# Side-chain changes in an antibody Fv against human PRELID2

The starting design is an antibody Fv that sits mainly on the β-strands of human PRELI domain-containing protein 2 (PRELID2), with both chains making contact.

Target: MGVSVDVHQVYKYPFEQVVASFLRKYPNPMDKNVISVKIMEEKRDESTGVIYRKRIAICQNVVPEILRKSLSTLVILCWKKVSILKVPNIQLEEESWLNPRERNMAIRSHCLTWTQYASMKEESVFRESMENPNWTEFIQRGRISITGVGFLNCVLETFASTFLRQGAQKGIRIMEMLLKEQCGAPLAE

Starting design: VH: QVQLQESGAGLVKPSETLSLTCGVAGGSFSGYYWSWIRQPPGKGLEWIGEIYRKGYTDYNPSLKSRVTISVDTSKSQFSLKLSSVTAADTAVYYCARGLTYYDWSKAFDIWGQGTLVTVSS VL: DIQMTQSPSILSASVGDRVTITCRASQSISSWLAWYQQKPGKAPTLVIYKASSLESGVPSRFSGTESGTEFTLTISSLQPDDFATYYCQQYDSYPLTFGQGTKLEIK

The predicted pose of the binder on its target:
Amino acid sequence: MGVSVDVHQVYKYPFEQVVASFLRKYPNPMDKNVISVKIMEEKRDESTGVIYRKRIAICQNVVPEILRKSLSTLVILCWKKVSILKVPNIQLEEESWLNPRERNMAIRSHCLTWTQYASMKEESVFRESMENPNWTEFIQRGRISITGVGFLNCVLETFASTFLRQGAQKGIRIMEMLLKEQCGAPLAE
Amino acid sequence: QVQLQESGAGLVKPSETLSLTCGVAGGSFSGYYWSWIRQPPGKGLEWIGEIYRKGYTDYNPSLKSRVTISVDTSKSQFSLKLSSVTAADTAVYYCARGLTYYDWSKAFDIWGQGTLVTVSS
Amino acid sequence: DIQMTQSPSILSASVGDRVTITCRASQSISSWLAWYQQKPGKAPTLVIYKASSLESGVPSRFSGTESGTEFTLTISSLQPDDFATYYCQQYDSYPLTFGQGTKLEIK
Repeated sequence: MGVSVDVHQVYKYPFEQVVASFLRKYPNPMDKNVISVKIMEEKRDESTGVIYRKRIAICQNVVPEILRKSLSTLVILCWKKVSILKVPNIQLEEESWLNPRERNMAIRSHCLTWTQYASMKEESVFRESMENPNWTEFIQRGRISITGVGFLNCVLETFASTFLRQGAQKGIRIMEMLLKEQCGAPLAE
Repeated sequence: QVQLQESGAGLVKPSETLSLTCGVAGGSFSGYYWSWIRQPPGKGLEWIGEIYRKGYTDYNPSLKSRVTISVDTSKSQFSLKLSSVTAADTAVYYCARGLTYYDWSKAFDIWGQGTLVTVSS
Repeated sequence: DIQMTQSPSILSASVGDRVTITCRASQSISSWLAWYQQKPGKAPTLVIYKASSLESGVPSRFSGTESGTEFTLTISSLQPDDFATYYCQQYDSYPLTFGQGTKLEIK
């Protein structure tokens, strides 16, 4: 029993600027939950020019505070019964495939924490907009499946999907601020 | 171009473990999700689970207690083990590729030919 | 689990007919819906993905549409090669689930 969250955004900046800002997004003072980011692997495919990169991010685990502040009795009961949610930090694996020739970048993220009980993954694409080549389209899908809490899995998944949507909106705001600071006002048509 | 081939024993005794391997040829193994899907004779399709790499699996909850999917990236292979089988596990078993990193909007775009596994005493 | 309900279960038609197969999801799946064709003794093959995108090599007489939680596969002019069983499949959320199938037969 899983849930999915879709996000679509158009940044009114060229592909190269958006990618440069994305790659510098962390560490960012506006996102205090990201503790560290480490590059684990980087490879370039000589035949295609595609640059593969793997990073590990360590994030502050805010799930206990969010669940505690929830007014849902069912969510609070799940929190108290599932001690694995109380780990201090969570690990995220991020992989990216940057294709400078085709002007797109695909990104995959997997949560490495709680894998016995939950699958949390995210897929994203930055690509040149079909509408305007000076703009960048961003498409993202997050998927969550929780299996270790019995009949409450669906309730926790619904709560998590709301939280993911809010987090995606925050990420978009951070990107827009970085782009404005580094690249100036958005490009009009 | 990319081809998937299932292999393994076609006859398994009740209570034993069904074991299959899918070999991937003619393309990259990394960056894809690899699934097992089964079809009982004359019936529909059931997704068993998927693997991205070691430690990154998702299983159908109906089968999770009995299923293990594993991968050997050096051989471009992934495997299925289904323990404690019964006659209800008799089916054609397919391996399939999905969610390619460059176009994750695609579903299962490449399938193996399938292999019949019969559970019989 | 998201249940996928196909209709009809069996569809009889003649070469040249326009045929429509419907699939309903038990909840919103956005556009994360695929259609597969399966001939007897063979593996399924992908026809449509993302509700309406045609897979490479699939004839243009195949098309897919969506409206809310209802999804439709249409074959505009049925050919002999199109008699098969068709399955819809959602890949919005886990577990991935298939419809029960629609068998398209010669009238």

All structures and binding outcomes here come from computation, not measurement. H: and L: mark the antibody's heavy and light chains, and unprefixed residues belong to the target. Numbering is sequential along each chain.

The heavy chain lays aromatic rings against R108, H110 and the patch around V125, and forms salt bridges with E93, E95 and K121. The light chain meets the target's N-terminal stretch, R141 and R143. Each candidate is compared with the parent sequence, meaning the best design up to that point.

## H:G31E

H:G31E is predicted to weaken binding greatly. This CDR-H1 glycine hydrogen-bonds to R108 through its backbone, and with glutamate the complex cannot be modelled reliably. An acid near arginine looks attractive, but the loop may need glycine's small size or backbone freedom.

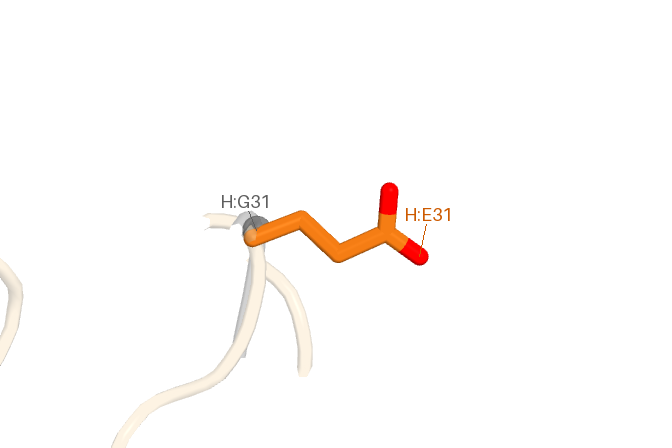
H:G31E is overlaid on the new pose, with the old side chain gray and the new one orange; target residues, blue in close-ups, are too distant to appear here. These views use one predicted model apiece and draw its polar contacts as dashes; only those that persist from model to model count as bonds in the text.

## L:Y94W

With L:Y94W, predicted affinity is far lower. The CDR-L3 tyrosine hydrogen-bonds to K121 and R143 and lies against both, while its backbone pairs with G2. The variant has no dependable pose, perhaps because tryptophan lacks the hydroxyl and needs more room.

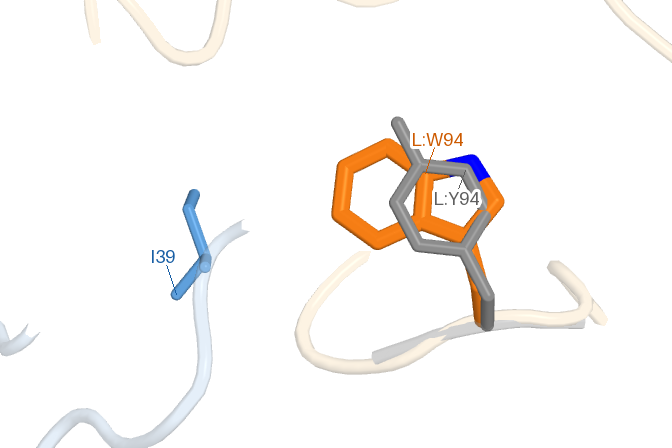
L:Y94W is overlaid on the new pose beside target I39.

## H:Y32E

H:Y32E is predicted to be harmless but no help, so the parent sequence stays. Tyrosine and glutamate alike only graze R108 from this CDR-H1 position. A nearby opposite charge apparently adds little when no salt bridge forms.

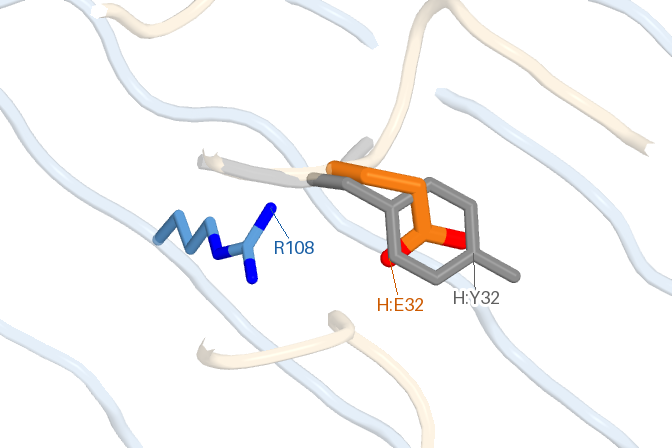
H:Y32E is shown with target R108.

## H:K106D

H:K106D is expected to enhance affinity. The CDR-H3 lysine has no stable target contact, whereas aspartate forms a salt bridge with R143. Neighboring H:S105 gains hydrogen bonding to E123, although the bonds from H:L99 to R108 and L:Y94 to R143 are lost. Matching the arginine's charge probably outweighs those losses, and the change is carried forward.

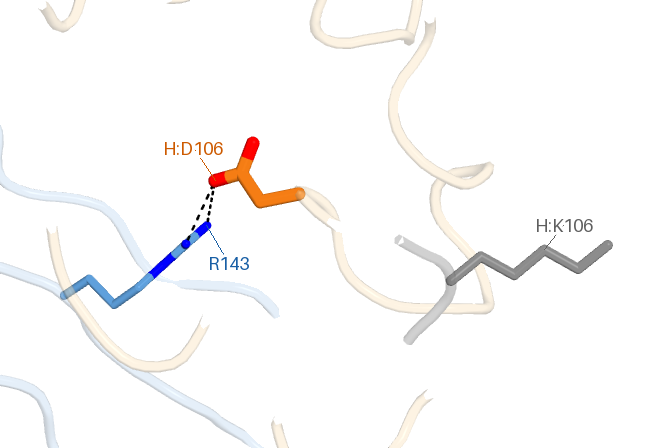
H:K106D is overlaid on the new pose with target R143.

## L:W32T

Predicted affinity is much lower for L:W32T. The CDR-L1 tryptophan hydrogen-bonds to D6 and rests against R141. Threonine is probably too short to do both jobs, and the antibody's placement becomes uncertain.

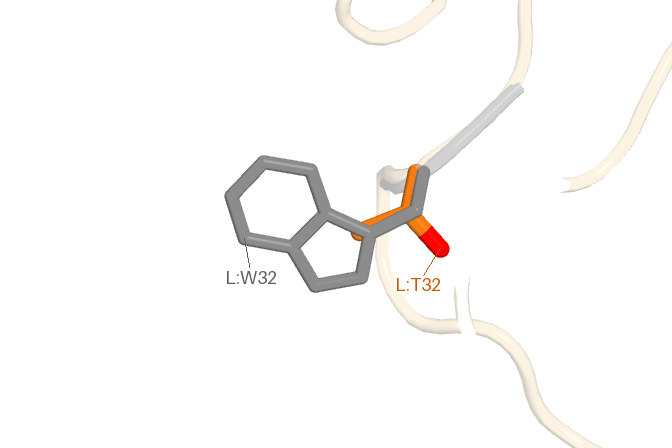
L:W32T is overlaid on the new pose, with no target residue near enough to draw.

## H:E50Y

H:E50Y is expected to reduce affinity sharply. It removes the CDR-H2 glutamate that pairs with K121, and no trustworthy pose emerges. Losing the charge, adding a bulky ring, or both could be responsible.

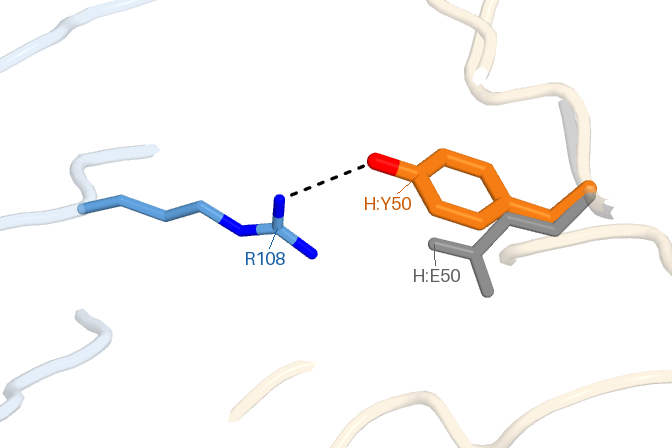
H:E50Y is overlaid on the new pose near target R108.

## H:K54S

H:K54S is predicted to strengthen binding slightly, and it joins the parent sequence. The CDR-H2 lysine has no lasting target partner, and serine only brushes E93. Nearby, H:Y56 gains a hydrogen bond to the C111 backbone and contact with T115 and S119, while H:R53 loses its salt bridge to E93. The small benefit may therefore come from how the loop settles.

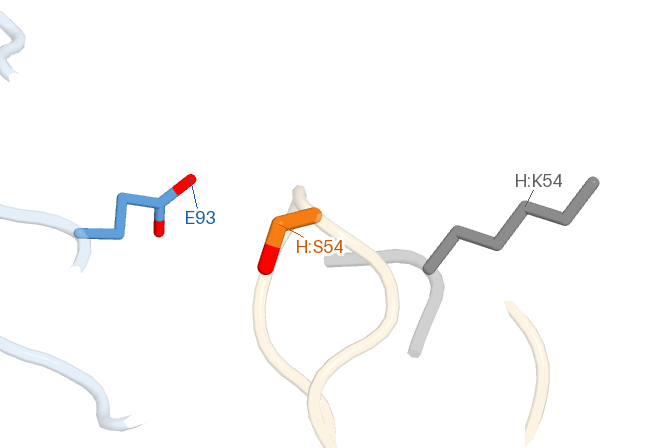
H:K54S is overlaid on the new pose with target E93.

## L:D92Y

L:D92Y leaves predicted affinity about level and is not kept. The CDR-L3 aspartate hydrogen-bonds to S4 but sits near the similarly charged D6. Tyrosine removes that mismatch, rests on S4 and bonds to it through the backbone, which seems to be an even trade.

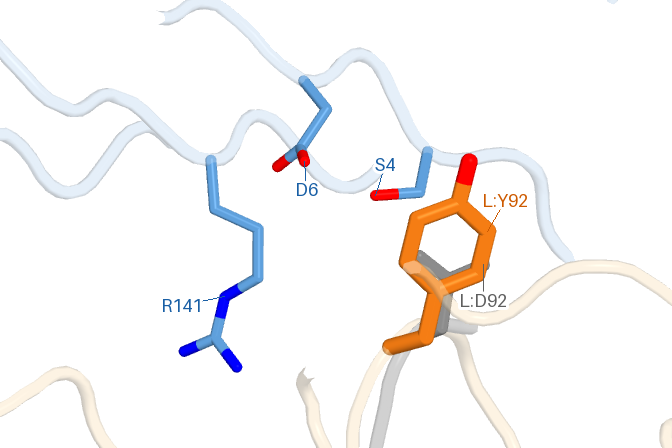
L:D92Y is shown with target S4, D6 and R141.

## H:Y33M

H:Y33M is predicted to be very harmful. This CDR-H1 tyrosine lies against R108, H110 and K121 and hydrogen-bonds to H110. Flexible methionine offers neither a flat ring nor a hydroxyl, which may be why the variant finds no reliable placement.

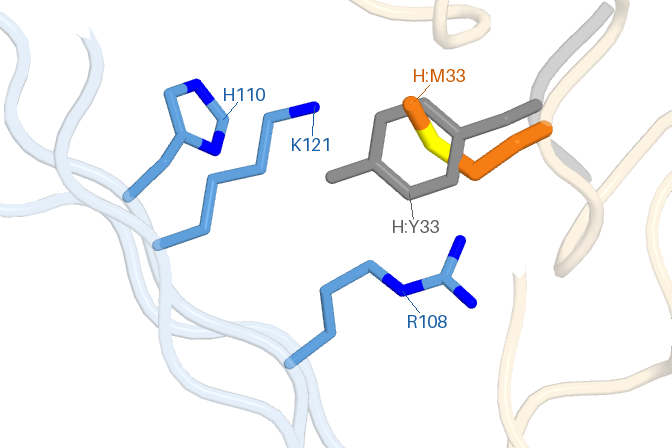
H:Y33M is shown with target R108, H110 and K121.

## L:Y91M

A large drop in predicted affinity follows L:Y91M. The CDR-L3 tyrosine makes backbone hydrogen bonds to R141 and R143 and leans on R141, while the methionine complex is too uncertain to interpret. Methionine has the same backbone groups, so the ring probably matters for packing or for holding the loop in position.

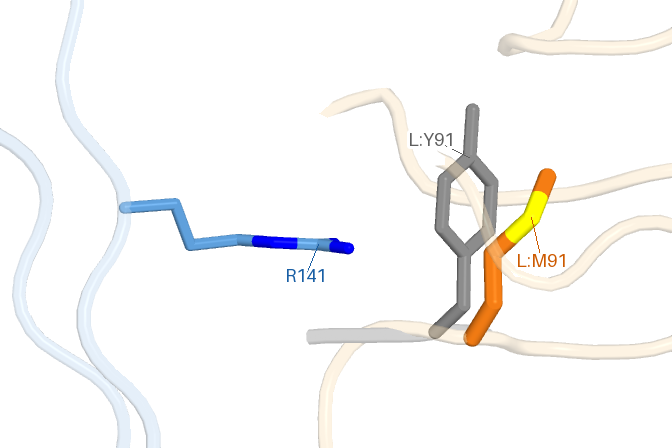
L:Y91M is shown with target R141.

## H:W104R

H:W104R is expected to leave affinity essentially unchanged, and the parent sequence stands. The CDR-H3 tryptophan covers E123, V125, I139 and R141, whereas arginine makes no persistent contact. Elsewhere, H:Y33 exchanges its hydrogen bond to H110 for bonds to R108 and E123. That might compensate, but the contacts do not clearly explain the tolerance.

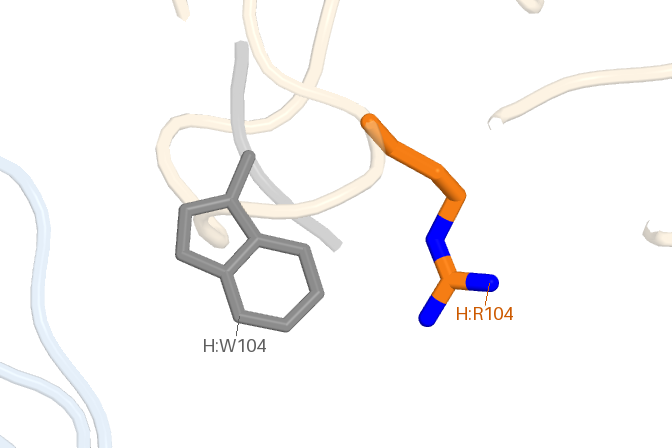
H:W104R is overlaid on the new pose, with no target residue within drawing range.

## H:W104F

With H:W104F, predicted affinity is higher, and the change is carried forward. Phenylalanine keeps tryptophan's packing partners and adds S124 and Q140. The gain comes despite H:S105 losing hydrogen bonds and L:K50 approaching the like-charged R127. Since arginine does about as well as tryptophan, the larger ring may contribute little overall, while the smaller one may sit more snugly against the strands.

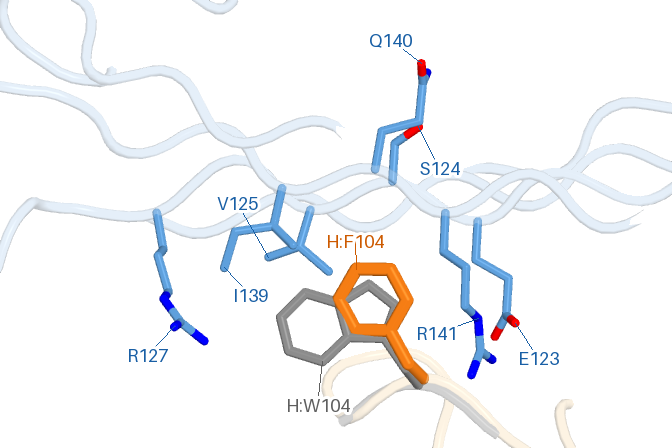
H:W104F is shown with target E123, S124, V125, R127, I139, Q140 and R141.

## H:Y101I

H:Y101I is predicted to be neutral and is set aside. Both side chains contact W97 and A106 from CDR-H3, and isoleucine also reaches R108. This patch seems to accept aliphatic packing as readily as aromatic.

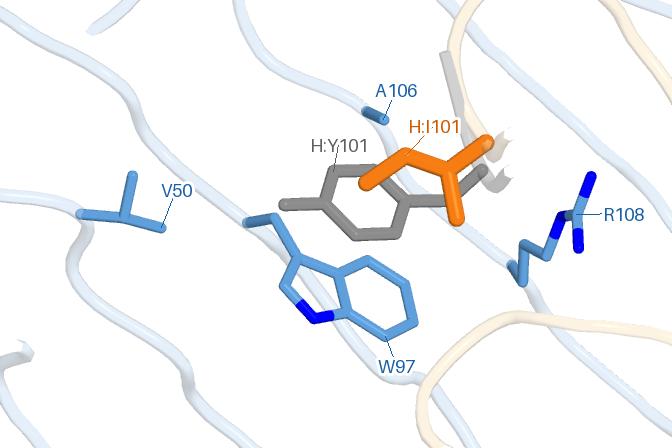
H:Y101I is shown with target V50, W97, A106 and R108.

## L:D92Y

On the parent sequence that now includes H:W104F, L:D92Y again makes little difference to predicted affinity and is not adopted. Tyrosine retains backbone hydrogen bonding with S4, adds packing there and removes the negative charge near D6. Meanwhile H:S105 regains hydrogen bonds and H:Y56 loses some packing, so the effects may cancel.

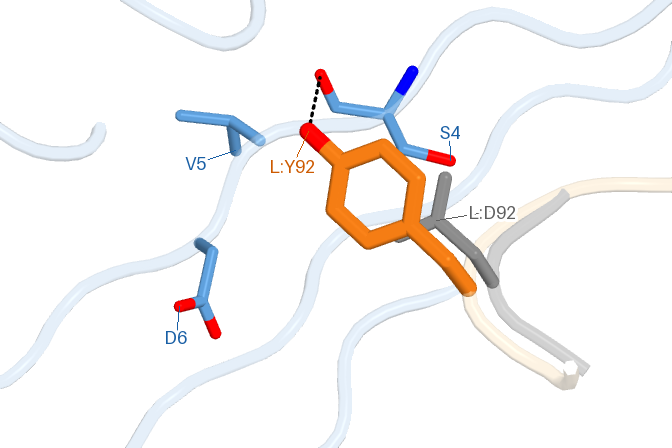
L:D92Y is shown with target S4, V5 and D6.

## H:Y102Q

Predicted binding is about the same with H:Y102Q, so tyrosine stays. From CDR-H3, tyrosine only skims A106 and V125, and glutamine touches N104 and V125 just as lightly. Neither appears to contribute much.

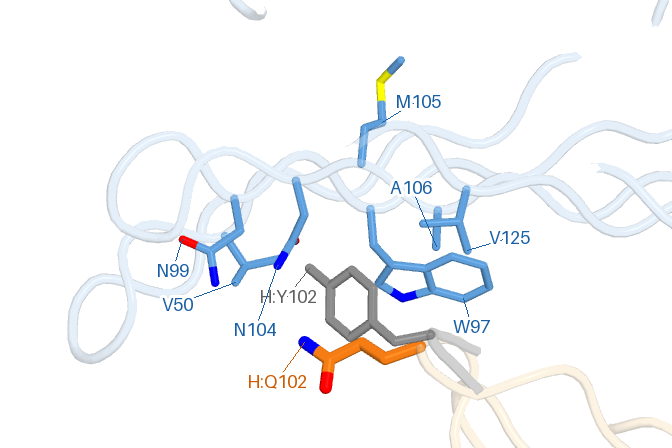
H:Y102Q is shown among target residues including W97, N104, A106 and V125.

## The best design and what PRELID2 favors

The best design is H:K54S/H:W104F/H:K106D, with far higher predicted affinity than the starting design.

Final sequences: VH: QVQLQESGAGLVKPSETLSLTCGVAGGSFSGYYWSWIRQPPGKGLEWIGEIYRSGYTDYNPSLKSRVTISVDTSKSQFSLKLSSVTAADTAVYYCARGLTYYDFSDAFDIWGQGTLVTVSS VL: DIQMTQSPSILSASVGDRVTITCRASQSISSWLAWYQQKPGKAPTLVIYKASSLESGVPSRFSGTESGTEFTLTISSLQPDDFATYYCQQYDSYPLTFGQGTKLEIK

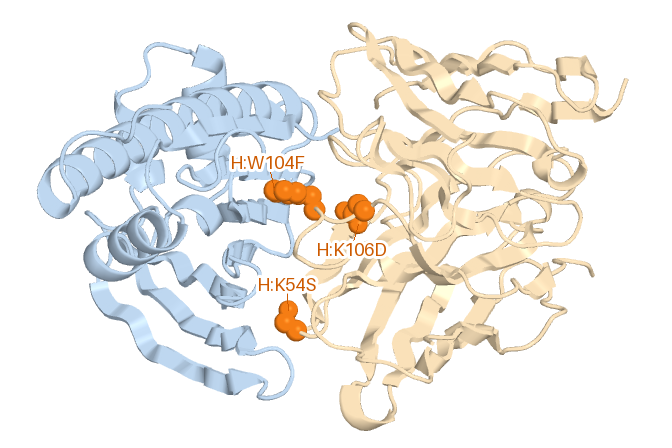
The final complex has the target in pale blue and the antibody in pale orange, with the side chains changed by H:K54S/H:W104F/H:K106D as orange spheres.

The predictions favor aromatic side chains laid against the target's long basic ones: H:Y33 at R108 and K121, L:W32 and L:Y91 at R141, and L:Y94 at K121 and R143. They also favor acids placed to form salt bridges, with H:E50 meeting K121 and H:D106 meeting R143. Among the residues tried, phenylalanine is preferred at H:104 over the V125 and I139 patch, glycine at H:31, and, by a small margin, serine at H:54.

H:32, H:101, H:102 and L:92 tolerate the tested replacements without predicted gain. The predictions argue against lysine at H:106, glutamate at H:31 and giving up the acid at H:50. They also disfavor replacing the rings at H:33, L:32 and L:91 with flexible or short side chains, or enlarging the ring at L:94.